# Designing a minibinder for a Flavobacterium DMP19 family protein

How do we grip a surface that mixes oily side chains with charged ones? Burying hydrocarbon pays, but every polar group stripped of water needs a new partner. That is our problem with a largely helical site on a DMP19 family protein from Flavobacterium. Every structure and binding effect we discuss comes from computation, not measurement.

Our target: MKTEKERIEKIKRHKKTLPYIKKEELLNYNDNTWDLFFLLLSNYYEIMDIETEDDFTDSQRTLIAYNIMYGEITTGGFLELIKNGYGSYIFESIFSETLKKWGATEMAVHINKAKEIYFQNKTELEIVRTCEDLFDMYQQYPEFNVLDNEFFKIMNSESDKIKQYIQQHINEFAIVA

Our starting binder, 65 residues long: MKTWEEHRKKFREKAKEYIEEALEEYAKDYSPEEREEIRKEAKKAAKRAENMFMLKYLVKKIINK

Predicted structure:
């Protein structure tokens, strides 16, 4: 019984997290990658709270996680992401596997490289992030500079691959009316 | 991940500061009425954003319209 009743309730909750977007509105945003992402994410964040976070689908959560990772890395690199407590959220989930299934294969491989280094140093990283500034963290873990530089090389092309997946599977992300 | 309440409180505080900084830096040449309209639109965007990357993107789109 986890249970036909529980399955039905989960499906019901997921229908509540898919925003209704007019076809005309979608067409206005569809050409630019981050315009499309933020059209979707704005709707998700408008309804997201403690009670609804778990109601989002794996597809919705993957796009949310991508926005978080992209924002942290473009602000201060992988160590910014770790410093702000997102290490487990990005590296201990199905995030990279889902990006691979979406066709963002180079990004998935790259996240897994960062994941390996994160896990090798996790105990110390989770301590130093609470008490050291970002500059000092990069002095202690300079290998993340190389990971950051590779992210910057692939981030645009991989984001475009994610856009293509979303365009081809829009019903996983919204109800187009 | 941190509790939703802690994350949102921190983001909302940073967002208020950023909106005023962006107006000062990128909207100096706008009239006071235009700047106030930009501020209103940016505050609406902040309610639908969850991190500074998203807010900065949306605010730049608002200012550069």
């Amino acid at each position: 019984m986890k249970t036909e009743k529980e399955r039905i309730e989960k499906i019901k909750r997921h229908k509540k997290t898919l925003p209704y977007i007019k076809k005309e509105e979608l067409l206005n945003y569809n050409d630019n990658t981050w315009d499309l992402f933020f059209l979707l994410l704005s709707n998700y964040y408008e309804i997201m709270d403690i009670e609804t976070e778990d109601d989002f689908t794996d597809s919705q959560r993957t796009l949310i996680a991508y926005n978080i990772m992209y924002g942290e890395i473009t602000t201060g690199g992988f160590l910014e992401l770790i410093k702000n407590g997102y290490g487990s959220y990005i590296f201990e989930s199905i995030f990279s596997e889902t990006l691979k299934k979406w066709g963002a294969t180079e990004m998935a491989v790259h996240i897994n490289k960062a994941k390996e280094i994160y896990f090798q140093n996790k105990t110390e990283l989770e301590i130093v992030r609470t008490c050291e500034d970002l500059f000092d963290m990069y002095q202690q873990y300079p290998e993340f500079n190389v990971l950051d530089n590779e992210f910057f090389k692939i981030m645009n092309s991989e984001s475009d691959k994610i856009k293509q997946y979303i365009q081809q599977h829009i019903n996983e992300f919204a109800i187009v009316a | 991940m941190k509790t939703w309440e802690e994350h949102r409180k921190k983001f909302r505080e940073k967002a208020k500061e950023y909106i005023e900084e962006a107006l000062e830096e990128y909207a100096k040449d706008y009239s006071p009425e235009e700047r106030e309209e930009i501020r209103k639109e940016a505050k609406k965007a902040a309610k639908r954003a969850e991190n500074m990357f998203m807010l900065k993107y949306l605010v730049k789109k608002i200012i550069n319209k």

Each step modifies the running best, which at first is this starting binder.

## 1. W4V, E5I and E50R

We begin with three substitutions. In the binder's first helix, W4 rests on target M48 and D49, and E5 on target I50. In a binder loop, E50 lies against target Y45.

On this prediction, the trio would make binding much stronger, and it becomes the running best. V4 and I5 make no lasting contacts, while R50 leans on Y45 and hydrogen-bonds to its backbone. Shedding two negative charges near an acidic surface may help, but we cannot credit any single substitution.

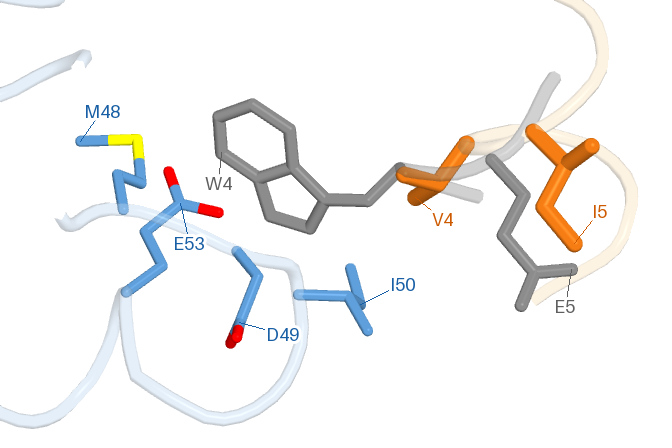
W4V and E5I beside target M48, D49, I50 and E53, with old side chains gray, new ones orange and target residues blue. These views use one predicted model apiece and draw its polar contacts as dashes; some don't hold up in repeat predictions, and the text doesn't count them.

## 2. Y57E

Binder Y57, in the third helix, hydrogen-bonds to target N32 and D35 and packs against W34 and F38.

In the Y57E variant, the predicted bond with the target is weaker than in the running best. Glutamate keeps only the F38 contact, although binder M1 gains one with target E53. Lost hydrogen bonds and a negative charge near D35 are plausible causes.

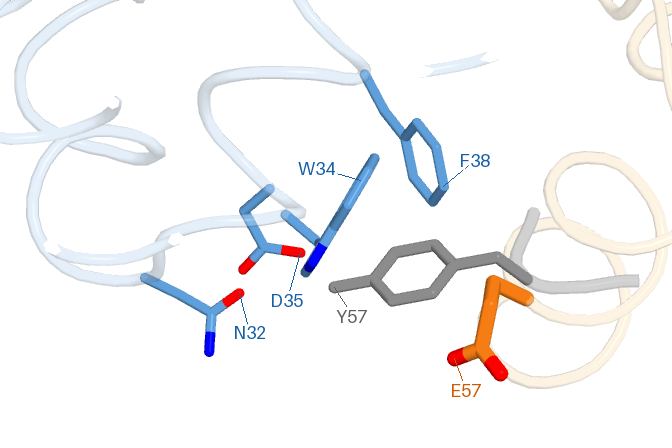
Y57E with target N32, W34, D35 and F38.

## 3. F53L

One turn earlier, binder F53 nestles among target W34, F38, Y70 and G71.

F53L is predicted to impair binding severely, and the model cannot place the binder reliably. Leucine is hydrophobic too, so this patch seems to need the size or flatness of a ring.

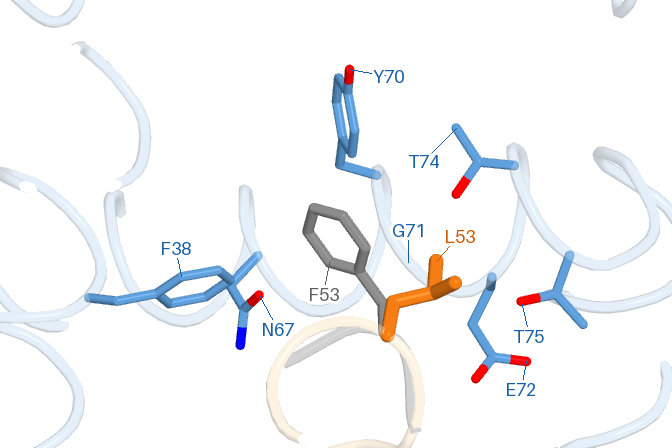
F53L, overlaid on the earlier pose, near target F38, Y70 and G71.

## 4. Y57F

Now we remove just the hydroxyl from binder Y57, the partner of target N32 and D35.

For Y57F, the model expects binding to fall sharply, and it finds no trustworthy pose. Both replacements lack that hydroxyl, suggesting that it matters. The contacts don't explain why phenylalanine fares worse than glutamate.

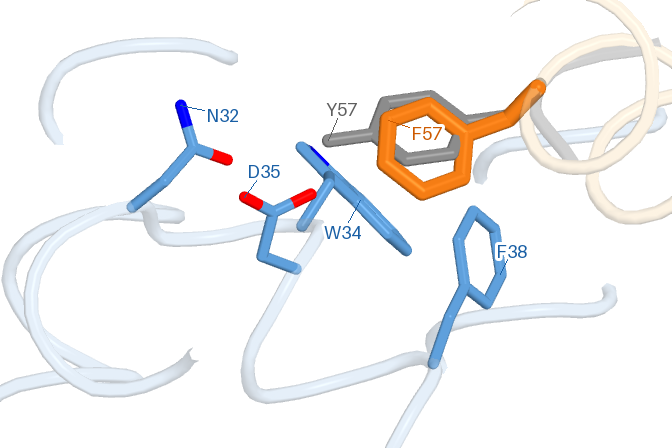
Y57F, overlaid on the earlier pose, with target N32, W34, D35 and F38.

## 5. K10Q, F53G and Y57F

Binder K10, in the first helix, has no regular partner, whereas F53 and Y57 both touch target W34 and F38.

On this prediction, these substitutions would make binding far weaker, leaving the pose uncertain. Y57F alone could account for that, so we learn little about K10Q.

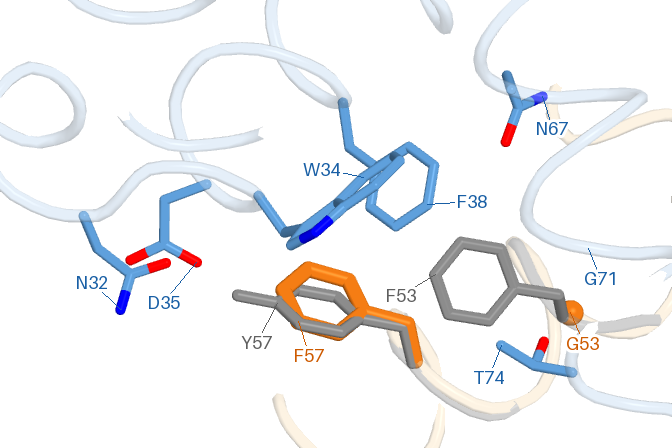
F53G and Y57F, overlaid on the earlier pose, near target D35, F38 and G71.

## 6. M54Q

Binder M54, also in the third helix, sits against target F38, L41, S42 and Y45.

In the M54Q variant, the modelled bond is much weaker than in the running best, and no dependable pose emerges. Glutamine has a similar length, but its amide is presumably costly to bury among these mostly hydrophobic neighbours.

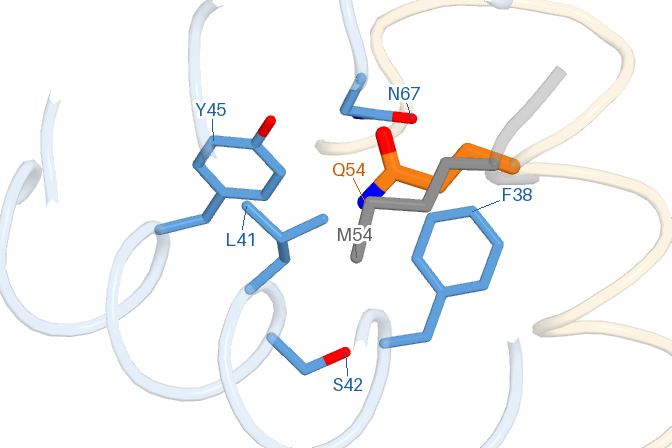
M54Q with target F38, L41, S42 and Y45.

## 7. V4L, N51Q and Y57E

Binder V4 has no settled contact, loop residue N51 grazes target N67 and I68, and Y57 bonds to target N32 and D35.

The combination is expected to impair binding greatly. Yet L4 reaches target E53, and Q51 hydrogen-bonds to N67's side chain and backbone. E57 again retains only F38. Y57E alone cost less, so the other substitutions may add harm despite their new contacts.

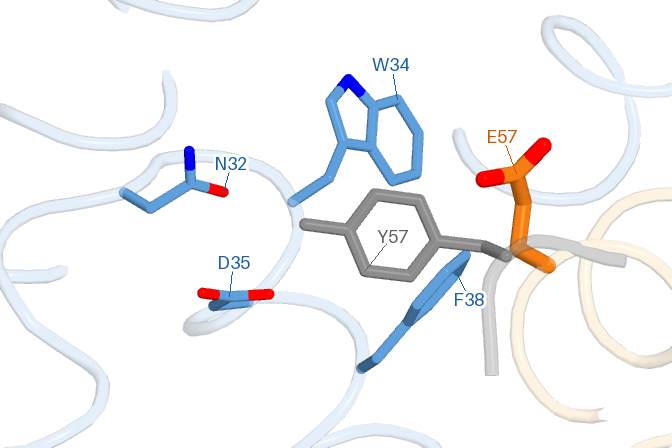
Y57E with target N32, W34, D35 and F38.

## 8. H7L

In the binder's first helix, H7 touches target Y86.

For H7L, the model expects binding to hold, so we keep histidine. Leucine also meets Y86, and binder R48 picks up a hydrogen bond to target N43. Either side chain apparently serves against this ring.

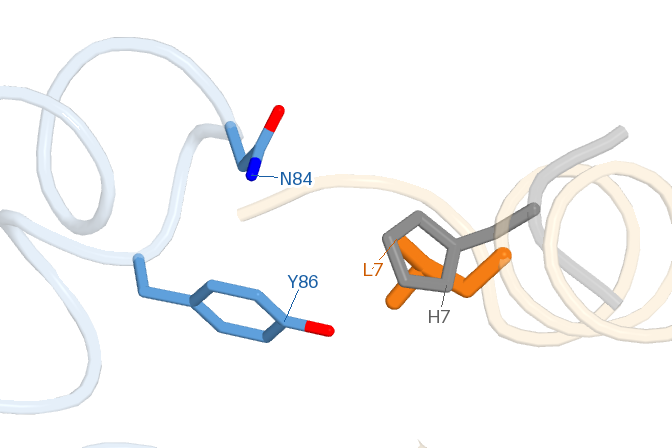
H7L with target N84 and Y86.

## 9. A49M, Y57F and K61F

Binder loop residue A49 brushes target Y45. Y57 hydrogen-bonds to target D35, and binder K61, a turn later, forms a salt bridge with the same aspartate.

On this prediction, the set would make binding much weaker, with no convincing pose. D35 would lose both polar partners, though Y57F already does such damage by itself.

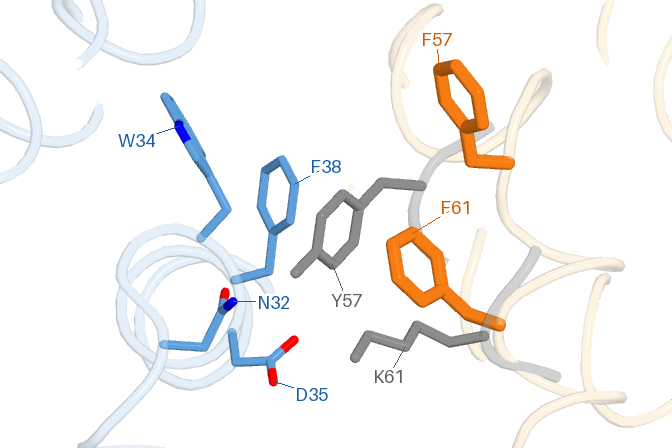
Y57F and K61F, overlaid on the earlier pose, near target N32, W34, D35 and F38.

## 10. R48E

Binder R48, in the second helix, lies against target S42 and E46 and forms a salt bridge with the latter.

In the R48E variant, the computed bond is far weaker than in the running best. Glutamate only skims target S42 and Y45, and the bridge is gone. Attraction to E46 has likely become repulsion.

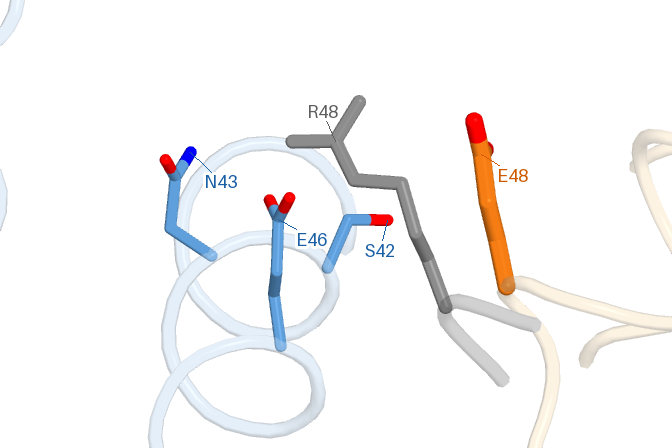
R48E with target S42, N43 and E46.

## 11. K61L

Here we change only binder K61, which pairs with target D35.

K61L is predicted to impair binding badly, and the binder's placement becomes unreliable. Leucine cannot form a salt bridge, so we infer that this charge pair is important.

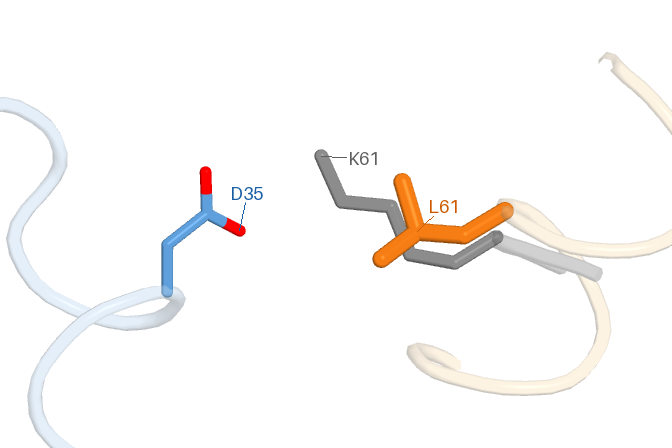
K61L with target D35.

## 12. F53G

This substitution removes the binder ring that meets target W34, F38, Y70 and G71.

For F53G, the model expects binding to drop steeply, without a credible pose. As with leucine, the patch is probably underfilled, and glycine may also loosen the helix.

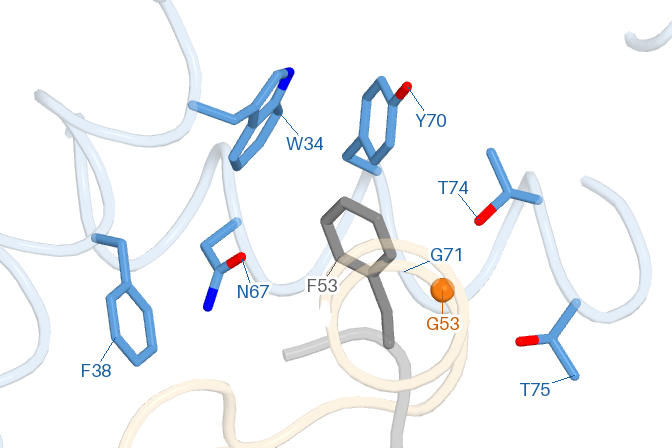
F53G with target W34, F38, Y70 and G71.

## 13. N51L, M54H and K61Y

Binder N51 lightly touches target N67 and I68, M54 covers target F38, L41, S42 and Y45, and K61 pairs with target D35.

On this prediction, the three would make binding far weaker, and the pose is unresolved. Added polarity at 54 and lost charge at 61 echo earlier steps, but we cannot apportion the blame.

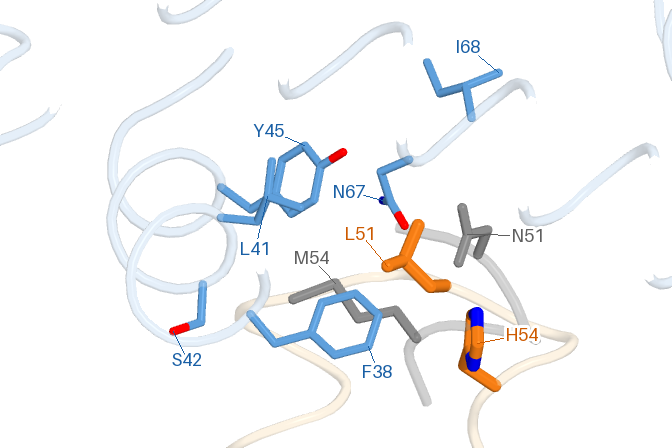
M54H and N51L, overlaid on the earlier pose, near target F38, Y45, N67 and I68.

## 14. A49S

We return to binder A49, which makes only glancing contact with target Y45.

In the A49S variant, the predicted bond is stronger than in the running best, so we carry it forward. Serine scarcely meets Y45 either. Binder R48 gains a hydrogen bond to target N43, but it also did so with H7L, to no benefit, so the contacts leave this gain unexplained.

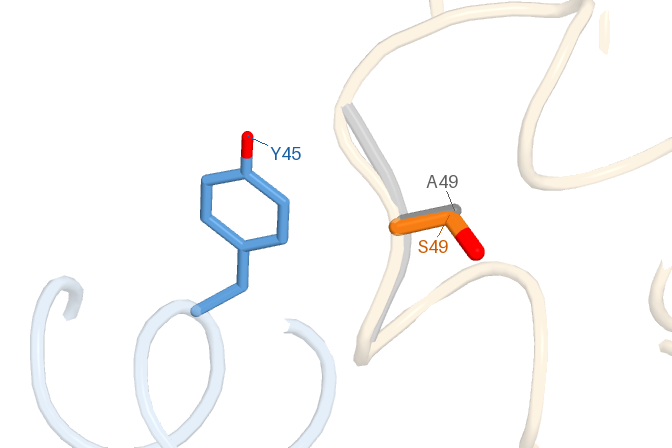
A49S with target Y45.

## 15. R50A

Next door, binder R50 rests on target Y45 and hydrogen-bonds to its backbone.

R50A is predicted to improve binding, and we keep it. Alanine gives up the hydrogen bond but still touches Y45, while binder M1 gains contacts with target M48, E53 and R61. Perhaps the smaller side chain lets the binder settle closer. Step 1 may thus have owed more to losing glutamate than to gaining arginine.

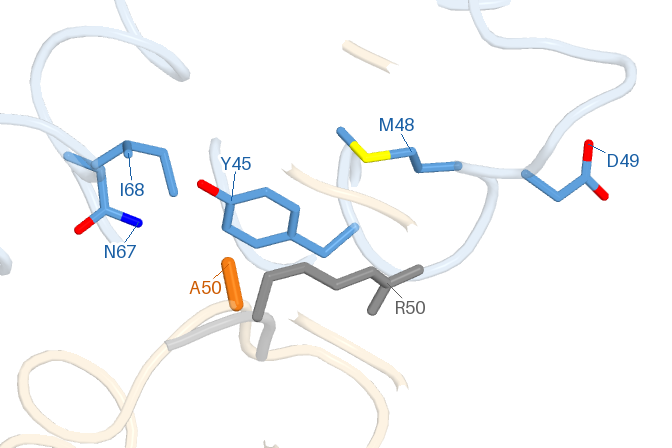
R50A with target Y45, M48, D49, N67 and I68.

## What this target wants

Our overall best carries W4V, E5I, A49S and E50A, the last by way of arginine. It has a confidently modelled interface and is predicted to bind far more strongly than the starting binder.

Its sequence: MKTVIEHRKKFREKAKEYIEEALEEYAKDYSPEEREEIRKEAKKAAKRSANMFMLKYLVKKIINK

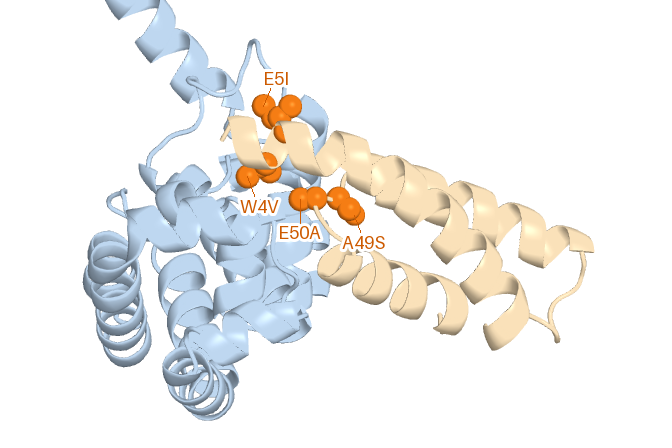
The final complex, with the target pale blue, the binder pale orange and side chains that differ from the start as orange spheres.

The predictions favor a hydrophobic centre flanked by partners for the target's acids. On the binder's third helix, that means the aromatic F53 against target W34, F38, Y70 and G71, and the nonpolar M54 against F38, L41 and Y45. Binder Y57 supplies both a ring and a hydroxyl, while binder K61 and R48 offer positive charges to target D35 and E46, respectively.

The loop beside target Y45 does best with small residues, S49 and A50. In the first helix, position 7 accepts histidine or leucine. V4 ends up against target I68 and Y89, and I5 against M48 and D49, though neither substitution was tested alone.

The predictions argue against shrinking binder F53, making M54 polar, removing Y57's hydroxyl, neutralizing K61 or reversing the charge of R48.